Shaping a nanobody against the Tenebrio molitor B1 protein

The target is the B1 protein of Tenebrio molitor: ITEEDLELLRQTSAECKTESGVSEDVIKRARKGDLEDDPKLKMQLLCIFKALEIVAESGEIEADTFKEKLTRVTNDDEESEKIVEKCTVTEDTPEDTAFEVTKCVLKDKPNFFGDLFV

The starting binder is a nanobody: EVQLLESGGGEVQPGGSLRLSCAASGFTVSSYIMSWYRQAPGKQREWVSTILPNGGTIYAESVKGRFTISRDNAKNTLYLQMSSLRAEDTAVYYCARRSDPSKSSSLFGDADVWGQGTLVTVKP

Co-folded model of the target and the binder:
């Protein structure tokens, strides 16, 4: 991950926190893999997923984009494909979808989303 | 045809200031993540600054507090205001458009359109 991408992610996360209103304590726990079932955390995750274009404005997951972003972290195309197949779930709302996708990925990659909460 | 054209480079004394411009044609700058990069002789190209479509700005640690990225949407032009220039800022400066993130393996797209560059020389 490049300095530019990391700073882009930090800026995106900060802007999303302003919109979602999620507390710093909830974010700190999420960074360690402890995802509280908090509506504000769900909106935070959705905001980030939209900025990365993993979730469309319609609320639908962009599976090809999701795989590509995962591969930057896993450096393994087959591993990313399996994670996408396992974790691409659709819930009743886009924010619940983002939350459940995050929980699913964290089971296999507990530190994967640590950078998303900077 | 999509193009970027940098201008505003030149020679400057240490502590001086310059404003670089990047005129875009064939696309709307406010619709894309736009970045400045630089490359000193014999070194790898390095990231300098980025402006997001919503107007958010970010900076490499080496230029934070000294450089300001901005754009003029009416002129479809990207700017880099450089101040407190140092010898280590000597480089060819390039503006770039980052691709649509949905069409790229990078988190926020890759630089897909580049200008020709403009030379900034900070005298020793």
């Amino acid at each position: 991950i490049t300095e530019e991408d990391l700073e882009l992610l930090r800026q995106t996360s900060a802007e999303c926190k302003t919109e979602s209103g999620v507390s710093e304590d909830v974010i700190k726990r999420a960074r360690k893999g402890d995802l509280e079932d908090d509506p504000k955390l769900k909106m935070q995750l959705l905001c980030i997923f939209k900025a990365l274009e993993i979730v469309a404005e319609s609320g639908e997951i962009e599976a090809d984009t999701f795989k590509e972003k995962l591969t930057r972290v896993t450096n393994d195309d087959e591993e990313s494909e399996k994670i996408v197949e396992k974790c691409t779930v659709t819930e009743d709302t886009p924010e619940d979808t983002a939350f459940e996708v995050t929980k699913c990925v964290l089971k296999d990659k507990p530190n994967f989303f640590g950078d998303l909460f900077v | 045809e999509v193009q970027l054209l940098e201008s505003g480079g030149g020679e400057v004394q240490p502590g001086g200031s310059l404003r670089l411009s990047c005129a875009a044609s064939g696309f709307t700058v406010s619709s894309y993540i736009m970045s400045w990069y630089r490359q000193a002789p014999g070194k790898q190209r390095e990231w300098v600054s980025t402006i997001l479509p919503n107007g958010g700005t970010i900076y490499a640690e080496s230029v934070k507090g000294r450089f300001t990225i901005s754009r003029d949407n009416a002129k479809n032009t990207l700017y880099l205001q450089m101040s407190s220039l140092r010898a280590e800022d000597t480089a060819v400066y390039y503006c770039a458009r980052r691709s649509d993130p949905s069409k790229s393996s990078s988190l926020f797209g890759d630089a897909d359109v580049w200008g020709q560059g403009t030379l900034v020389t900070v005298k020793p």

The site is mostly helical. Acidic target residues, including Glu4, Asp5, Glu15 and Glu53, surround a hydrophobic patch formed by its Leu8, Leu9 and Leu52, with its basic Lys69 and Arg72 nearby. Numbering is sequential along each chain rather than by an antibody scheme, and all changes are in the binder. Every structure and binding outcome here is computed rather than measured.

Leu107Phe yields a binder predicted to grip the target less firmly than the starting design, which remains the running best. In CDR3, leucine lies against target Ile1, Asp5 and Lys69, whereas the ring meets target Leu8, Thr12, Ala51 and Leu52. The binder shifts and loses some CDR2 packing, which may outweigh the new contacts.

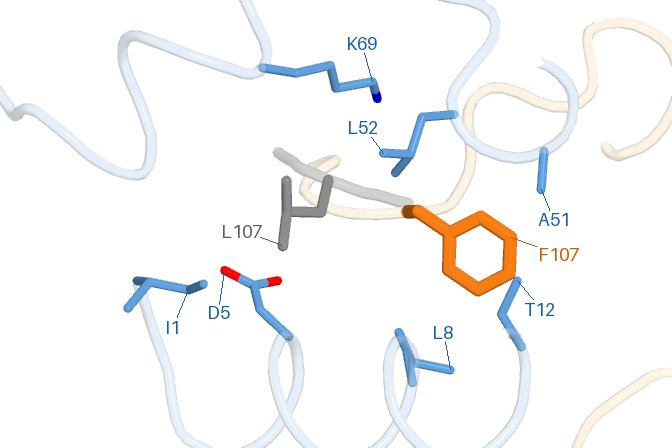
Leu107Phe is shown near target Asp5, Leu8 and Lys69, with the old side chain gray, the new one orange and target residues blue. Only one of the repeated predictions is pictured each time, with dashes for its possible hydrogen bonds; the text goes by what most predictions agree on, which may be fewer bonds.

In silico, the Ser102His candidate's affinity is on par with the running best, and the change is not kept. Histidine preserves this CDR3 position's hydrogen bonds to target Glu53. A backbone bond to target Thr65 disappears, perhaps offset by new ones farther along the loop.

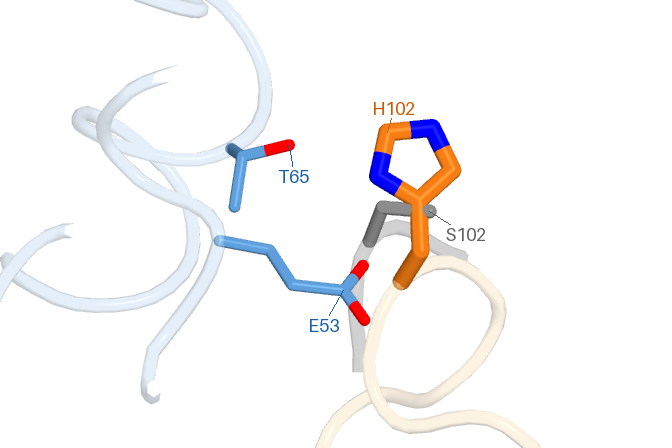
Ser102His is shown with target Glu53 and Thr65.

The candidate combining Thr57Tyr, Ile58Tyr and Ser104Lys is expected to lose much of its affinity. Ile58 in CDR2 rests against target Glu7, Leu8 and Gln11, while the other two positions only graze the target. The altered binder cannot be placed reliably, so contacts cannot show which change is responsible.

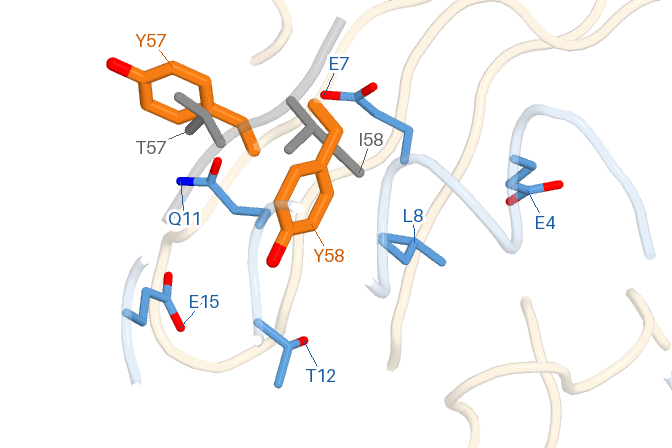
Ile58Tyr and Thr57Tyr are shown with target Glu7, Leu8 and Gln11.

With Phe108His, the modelled complex seems far more loosely bound. Phe108 in CDR3 covers target Leu8, Leu9 and Leu52, and a smaller, polar ring plausibly suits these leucines poorly. No dependable structure emerges to confirm this.

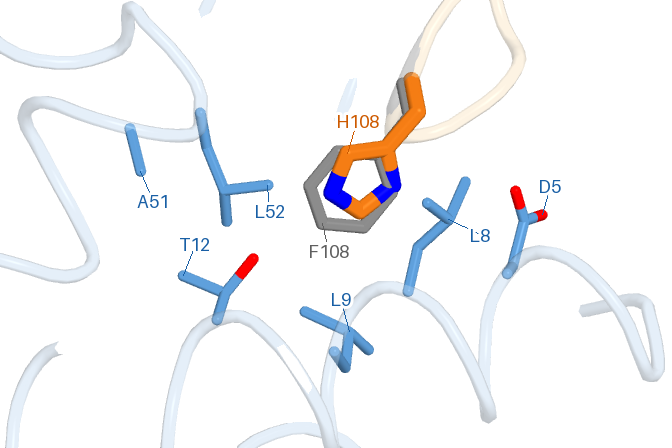
Phe108His is shown with target Leu8, Leu9 and Leu52.

Asp100Gly yields a binder predicted to hold the target more firmly, and it becomes the running best. The CDR3 aspartate places a negative charge close to target Glu53, while glycine makes no lasting contact. Relief of repulsion is a likely explanation, although added flexibility may also help, since neighboring Pro101 now reaches target Leu52.

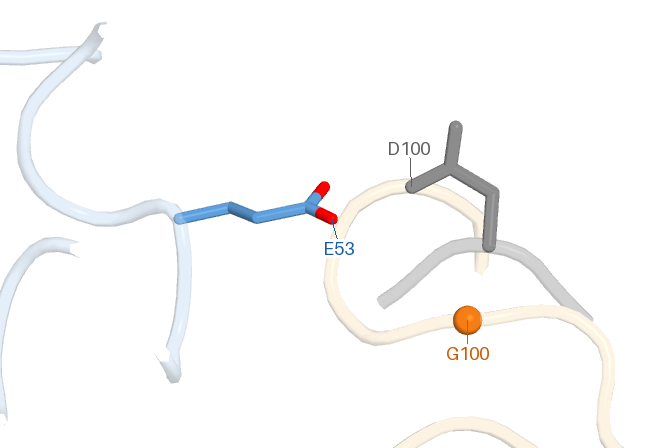
Asp100Gly is shown with target Glu53.

The Phe108Trp candidate's computed affinity declines relative to the running best. The larger ring reaches target Ile1, Asp5, Lys69, Arg72 and Leu116 but leaves target Leu8. The binder shifts, and its Leu52 and Ile58 stop packing against target Gln11. A gain in local contacts can apparently cost fit elsewhere.

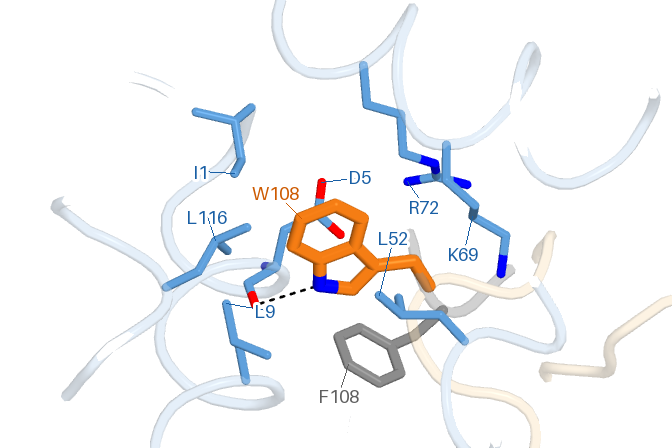
Phe108Trp is shown with target Asp5, Leu9, Leu52 and Arg72.

Phe108His, now tried alongside Gly100, is expected to lose affinity. Histidine retains the contacts with the target leucines and adds a hydrogen bond to target Asp5, while binder Asn54 loses its bond to target Glu15. The new bond may not repay the cost of burying a polar ring.

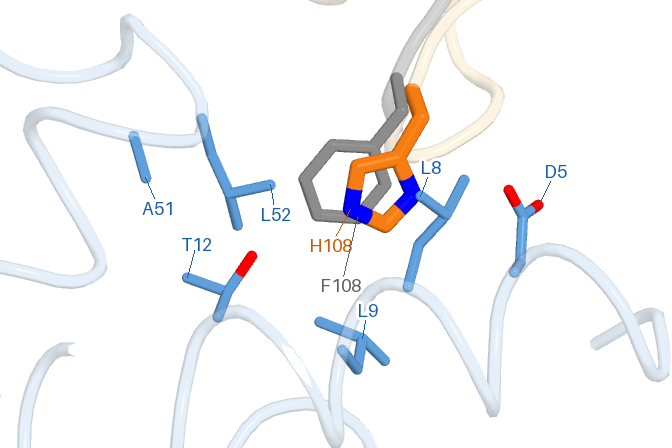
Phe108His is shown with target Asp5, Leu8, Leu9 and Leu52.

With Asn54Leu, the predicted complex seems just as tightly bound, and the running best stands. This CDR2 position trades a hydrogen bond to target Glu15 for packing against it. The backbone of binder Gly56 now bonds to that glutamate, which may compensate.

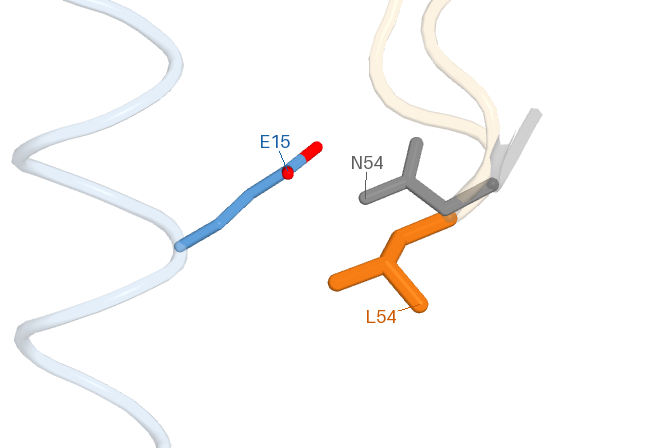
Asn54Leu is shown with target Glu15.

Ile58Phe yields a binder predicted to grip far less firmly. Isoleucine fits against target Glu7, Leu8 and Gln11, whereas phenylalanine gives no trustworthy arrangement. Together with the earlier candidate containing Tyr58, this suggests little room for an aromatic ring against the helix.

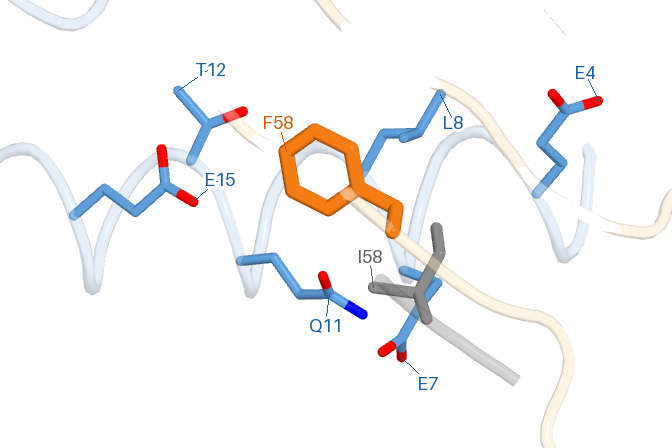
Ile58Phe is shown with target Glu7, Leu8 and Gln11.

In silico, the affinity of the candidate carrying Asn54Lys, Arg98Lys and Pro101Ser improves, and all three changes enter the running best. Lys54 replaces the hydrogen bond to target Glu15 with a salt bridge to target Glu19. In CDR3, Lys98 keeps the salt bridge to target Glu4 but not to Asp5. Ser101 only brushes target Glu53, giving up proline's packing there and on target Leu52. A long, positive side chain at 54 seems suited to this acidic stretch, but no single change can be credited.

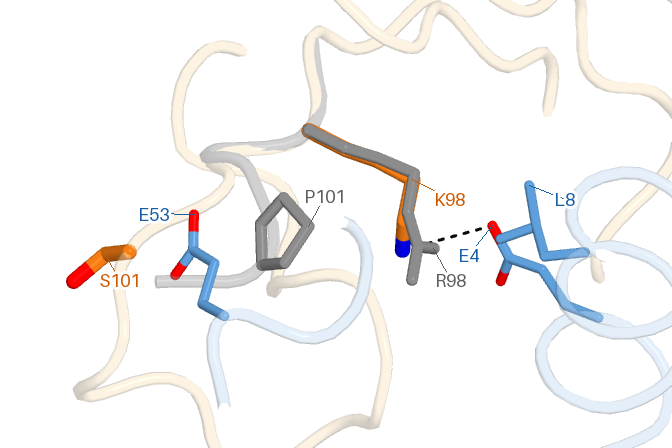
Pro101Ser and Arg98Lys are shown with target Glu4, Leu8 and Glu53, with the old binder overlaid on the new pose.

The Ile33Tyr candidate is expected to keep the affinity of the running best, and it is not adopted. Either side chain at this CDR1 position leans on target Leu8, so the ring adds no new partner. Binder Ser35 loses its hydrogen bond to target Glu4, at little apparent cost.

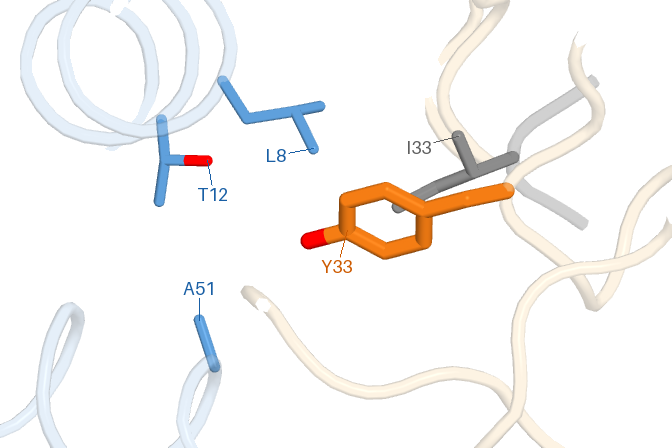
Ile33Tyr is shown with target Leu8, Thr12 and Ala51.

With Ile33Pro, Gly56Asn and Ser101Pro, the modelled complex seems much more loosely bound. Asn56 meets target Gln11, and Pro101 settles against target Thr65, Glu68 and Lys69. However, position 33 lets go of target Leu8, the binder shifts, and its Lys54 loses the bridge to target Glu19. These losses may dominate, though the changes cannot be judged separately.

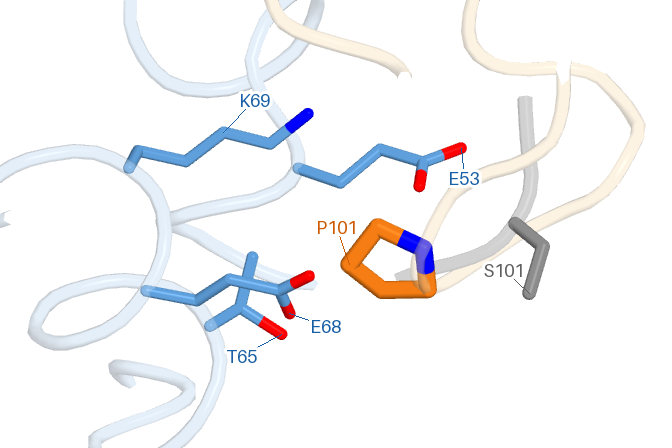
Ser101Pro is shown with target Glu53, Thr65, Glu68 and Lys69.

Combining Leu52Lys, Thr57Ser and Lys98His yields a binder with a far weaker predicted grip. Lys52 in CDR2 still touches target Leu8 and forms polar bonds to target Gln11 and Glu15, while Ser57 stays peripheral. His98 reduces the salt bridge with target Glu4 to a hydrogen bond. Binder Ile33 also leaves target Leu8, and binder Lys54 leaves target Glu19, so the new pairings seem a poor exchange.

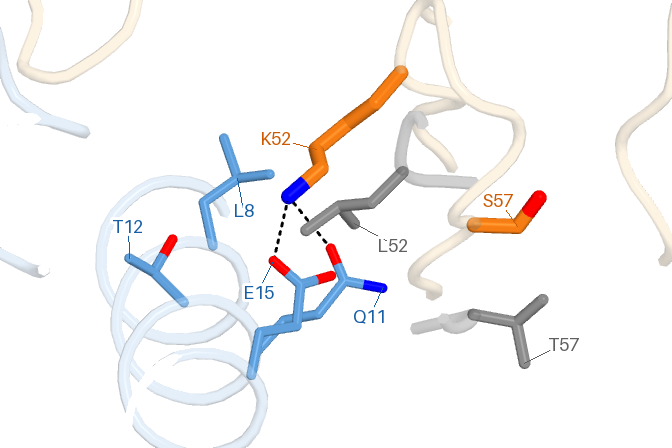
Leu52Lys and Thr57Ser are shown with target Leu8, Gln11 and Glu15.

The Ser101Leu candidate's computed affinity falls below that of the running best. Where serine skims target Glu53, leucine bonds to it through the backbone. The contacts do not explain the decline, although the hydrophobic side chain finds no target surface to cover.

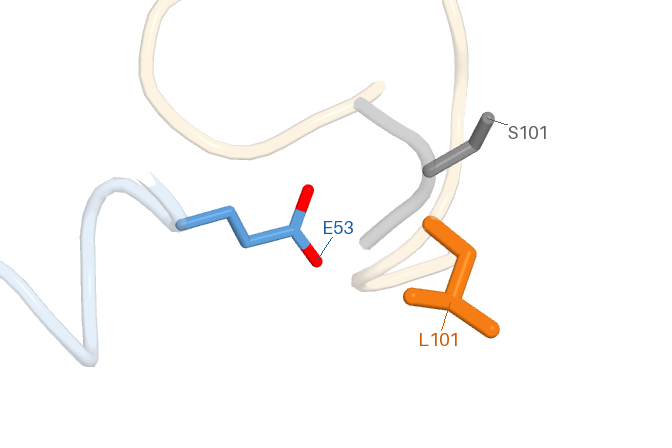
Ser101Leu is shown with target Glu53.

The Ala111Asn candidate is expected to gain affinity, and it becomes the running best. Neither residue at this CDR3 position holds a steady contact with the target, so the effect is probably indirect, perhaps through loop shape. Binder Lys98 gains packing against target Leu8. In this design, binder Leu107 covers the hydrophobic patch, while Phe108 lies against target Asp5, Leu52, Lys69 and Arg72.

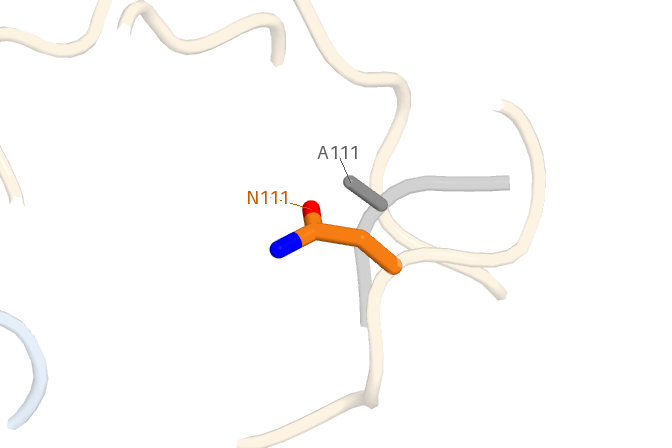
Ala111Asn is shown, with no target residue close enough to be drawn.

With Ser101Tyr, Ser106Arg and Phe108Asn, the predicted complex seems far more loosely bound. Tyr101 loses the hydrogen bonds that serine now makes to target Glu53. Arg106 leaves target Leu52, Glu53 and Lys69 for salt bridges with target Glu15 and Glu19, and Asn108 retains almost none of the ring's packing. The added charge pairs apparently cannot replace the original fit of CDR3.

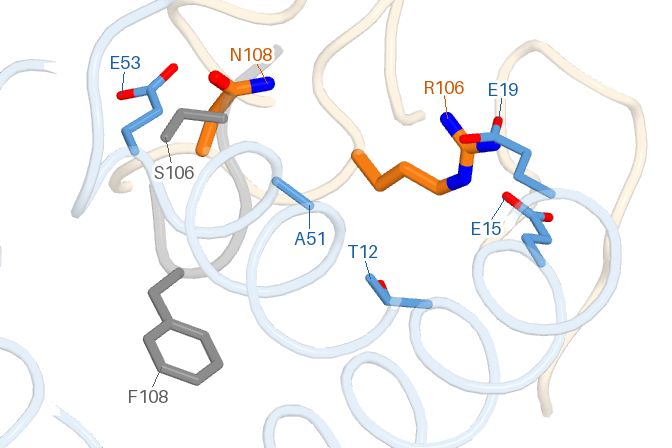
Ser106Arg and Phe108Asn are shown with target Glu15, Glu19 and Glu53, with the old binder overlaid on the new pose.

Phe108Asp yields a binder predicted to hold the target much less firmly. Aspartate forms salt bridges with target Lys69 and Arg72 but gives up packing against target Asp5 and Leu52, and binder Ser101 loses its bonds to target Glu53. Matching charges appears to matter less here than providing a nonpolar surface of suitable size.

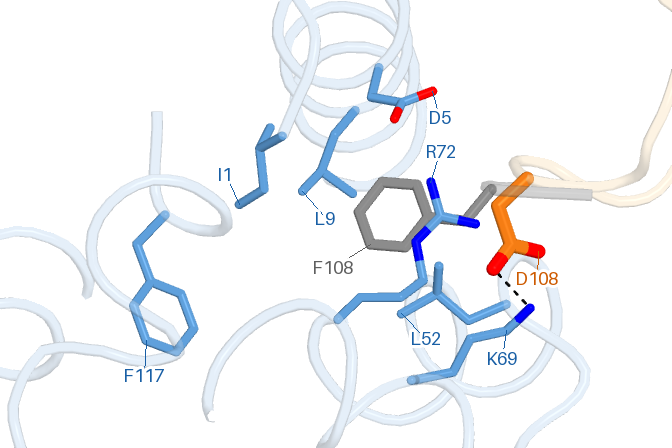
Phe108Asp is shown with target Asp5, Leu52, Lys69 and Arg72.

The best design overall carries Asn54Lys, Arg98Lys, Asp100Gly, Pro101Ser and Ala111Asn. Its interface is modelled with confidence, and it is predicted to bind far better than the starting design.

Its sequence is: EVQLLESGGGEVQPGGSLRLSCAASGFTVSSYIMSWYRQAPGKQREWVSTILPKGGTIYAESVKGRFTISRDNAKNTLYLQMSSLRAEDTAVYYCARKSGSSKSSSLFGDNDVWGQGTLVTVKP

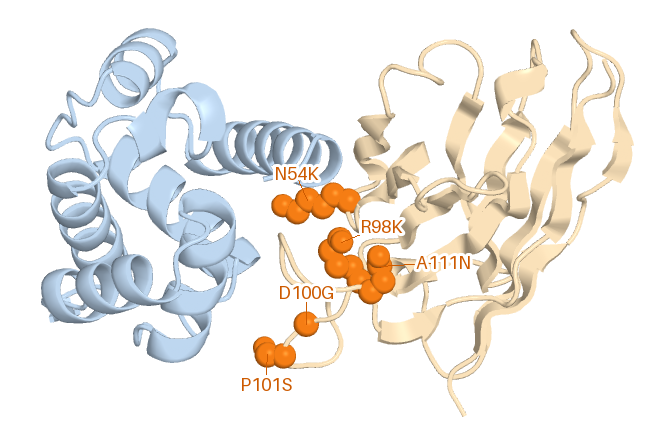
The whole final complex is shown with the target pale blue, the binder pale orange and the side chains that differ from the start as orange spheres.

The predictions favor a binder that covers the target's leucine patch with closely fitting hydrophobic side chains. Binder Ile33, Leu52, Ile58 and Leu107 gather around target Leu8, and binder Phe108 lies against target Leu52 and Lys69. In the framework, Tyr37 and Trp47 hold target Glu4.

Around this core, the favored design answers the target's charges. Its Lys54 and Lys98 pair with target Glu19 and Glu4, and its Asp110 pairs with target Arg72. Near target Glu53 it uses small, uncharged residues, namely Gly100, Ser101 and Ser106, while its Asn111 seems to help indirectly.

The predictions argue against an acidic residue at binder position 100, phenylalanine at 58 or 107, leucine at 101, and a larger, polar or charged replacement for Phe108. They also suggest that a new salt bridge is a poor bargain when it displaces hydrophobic packing.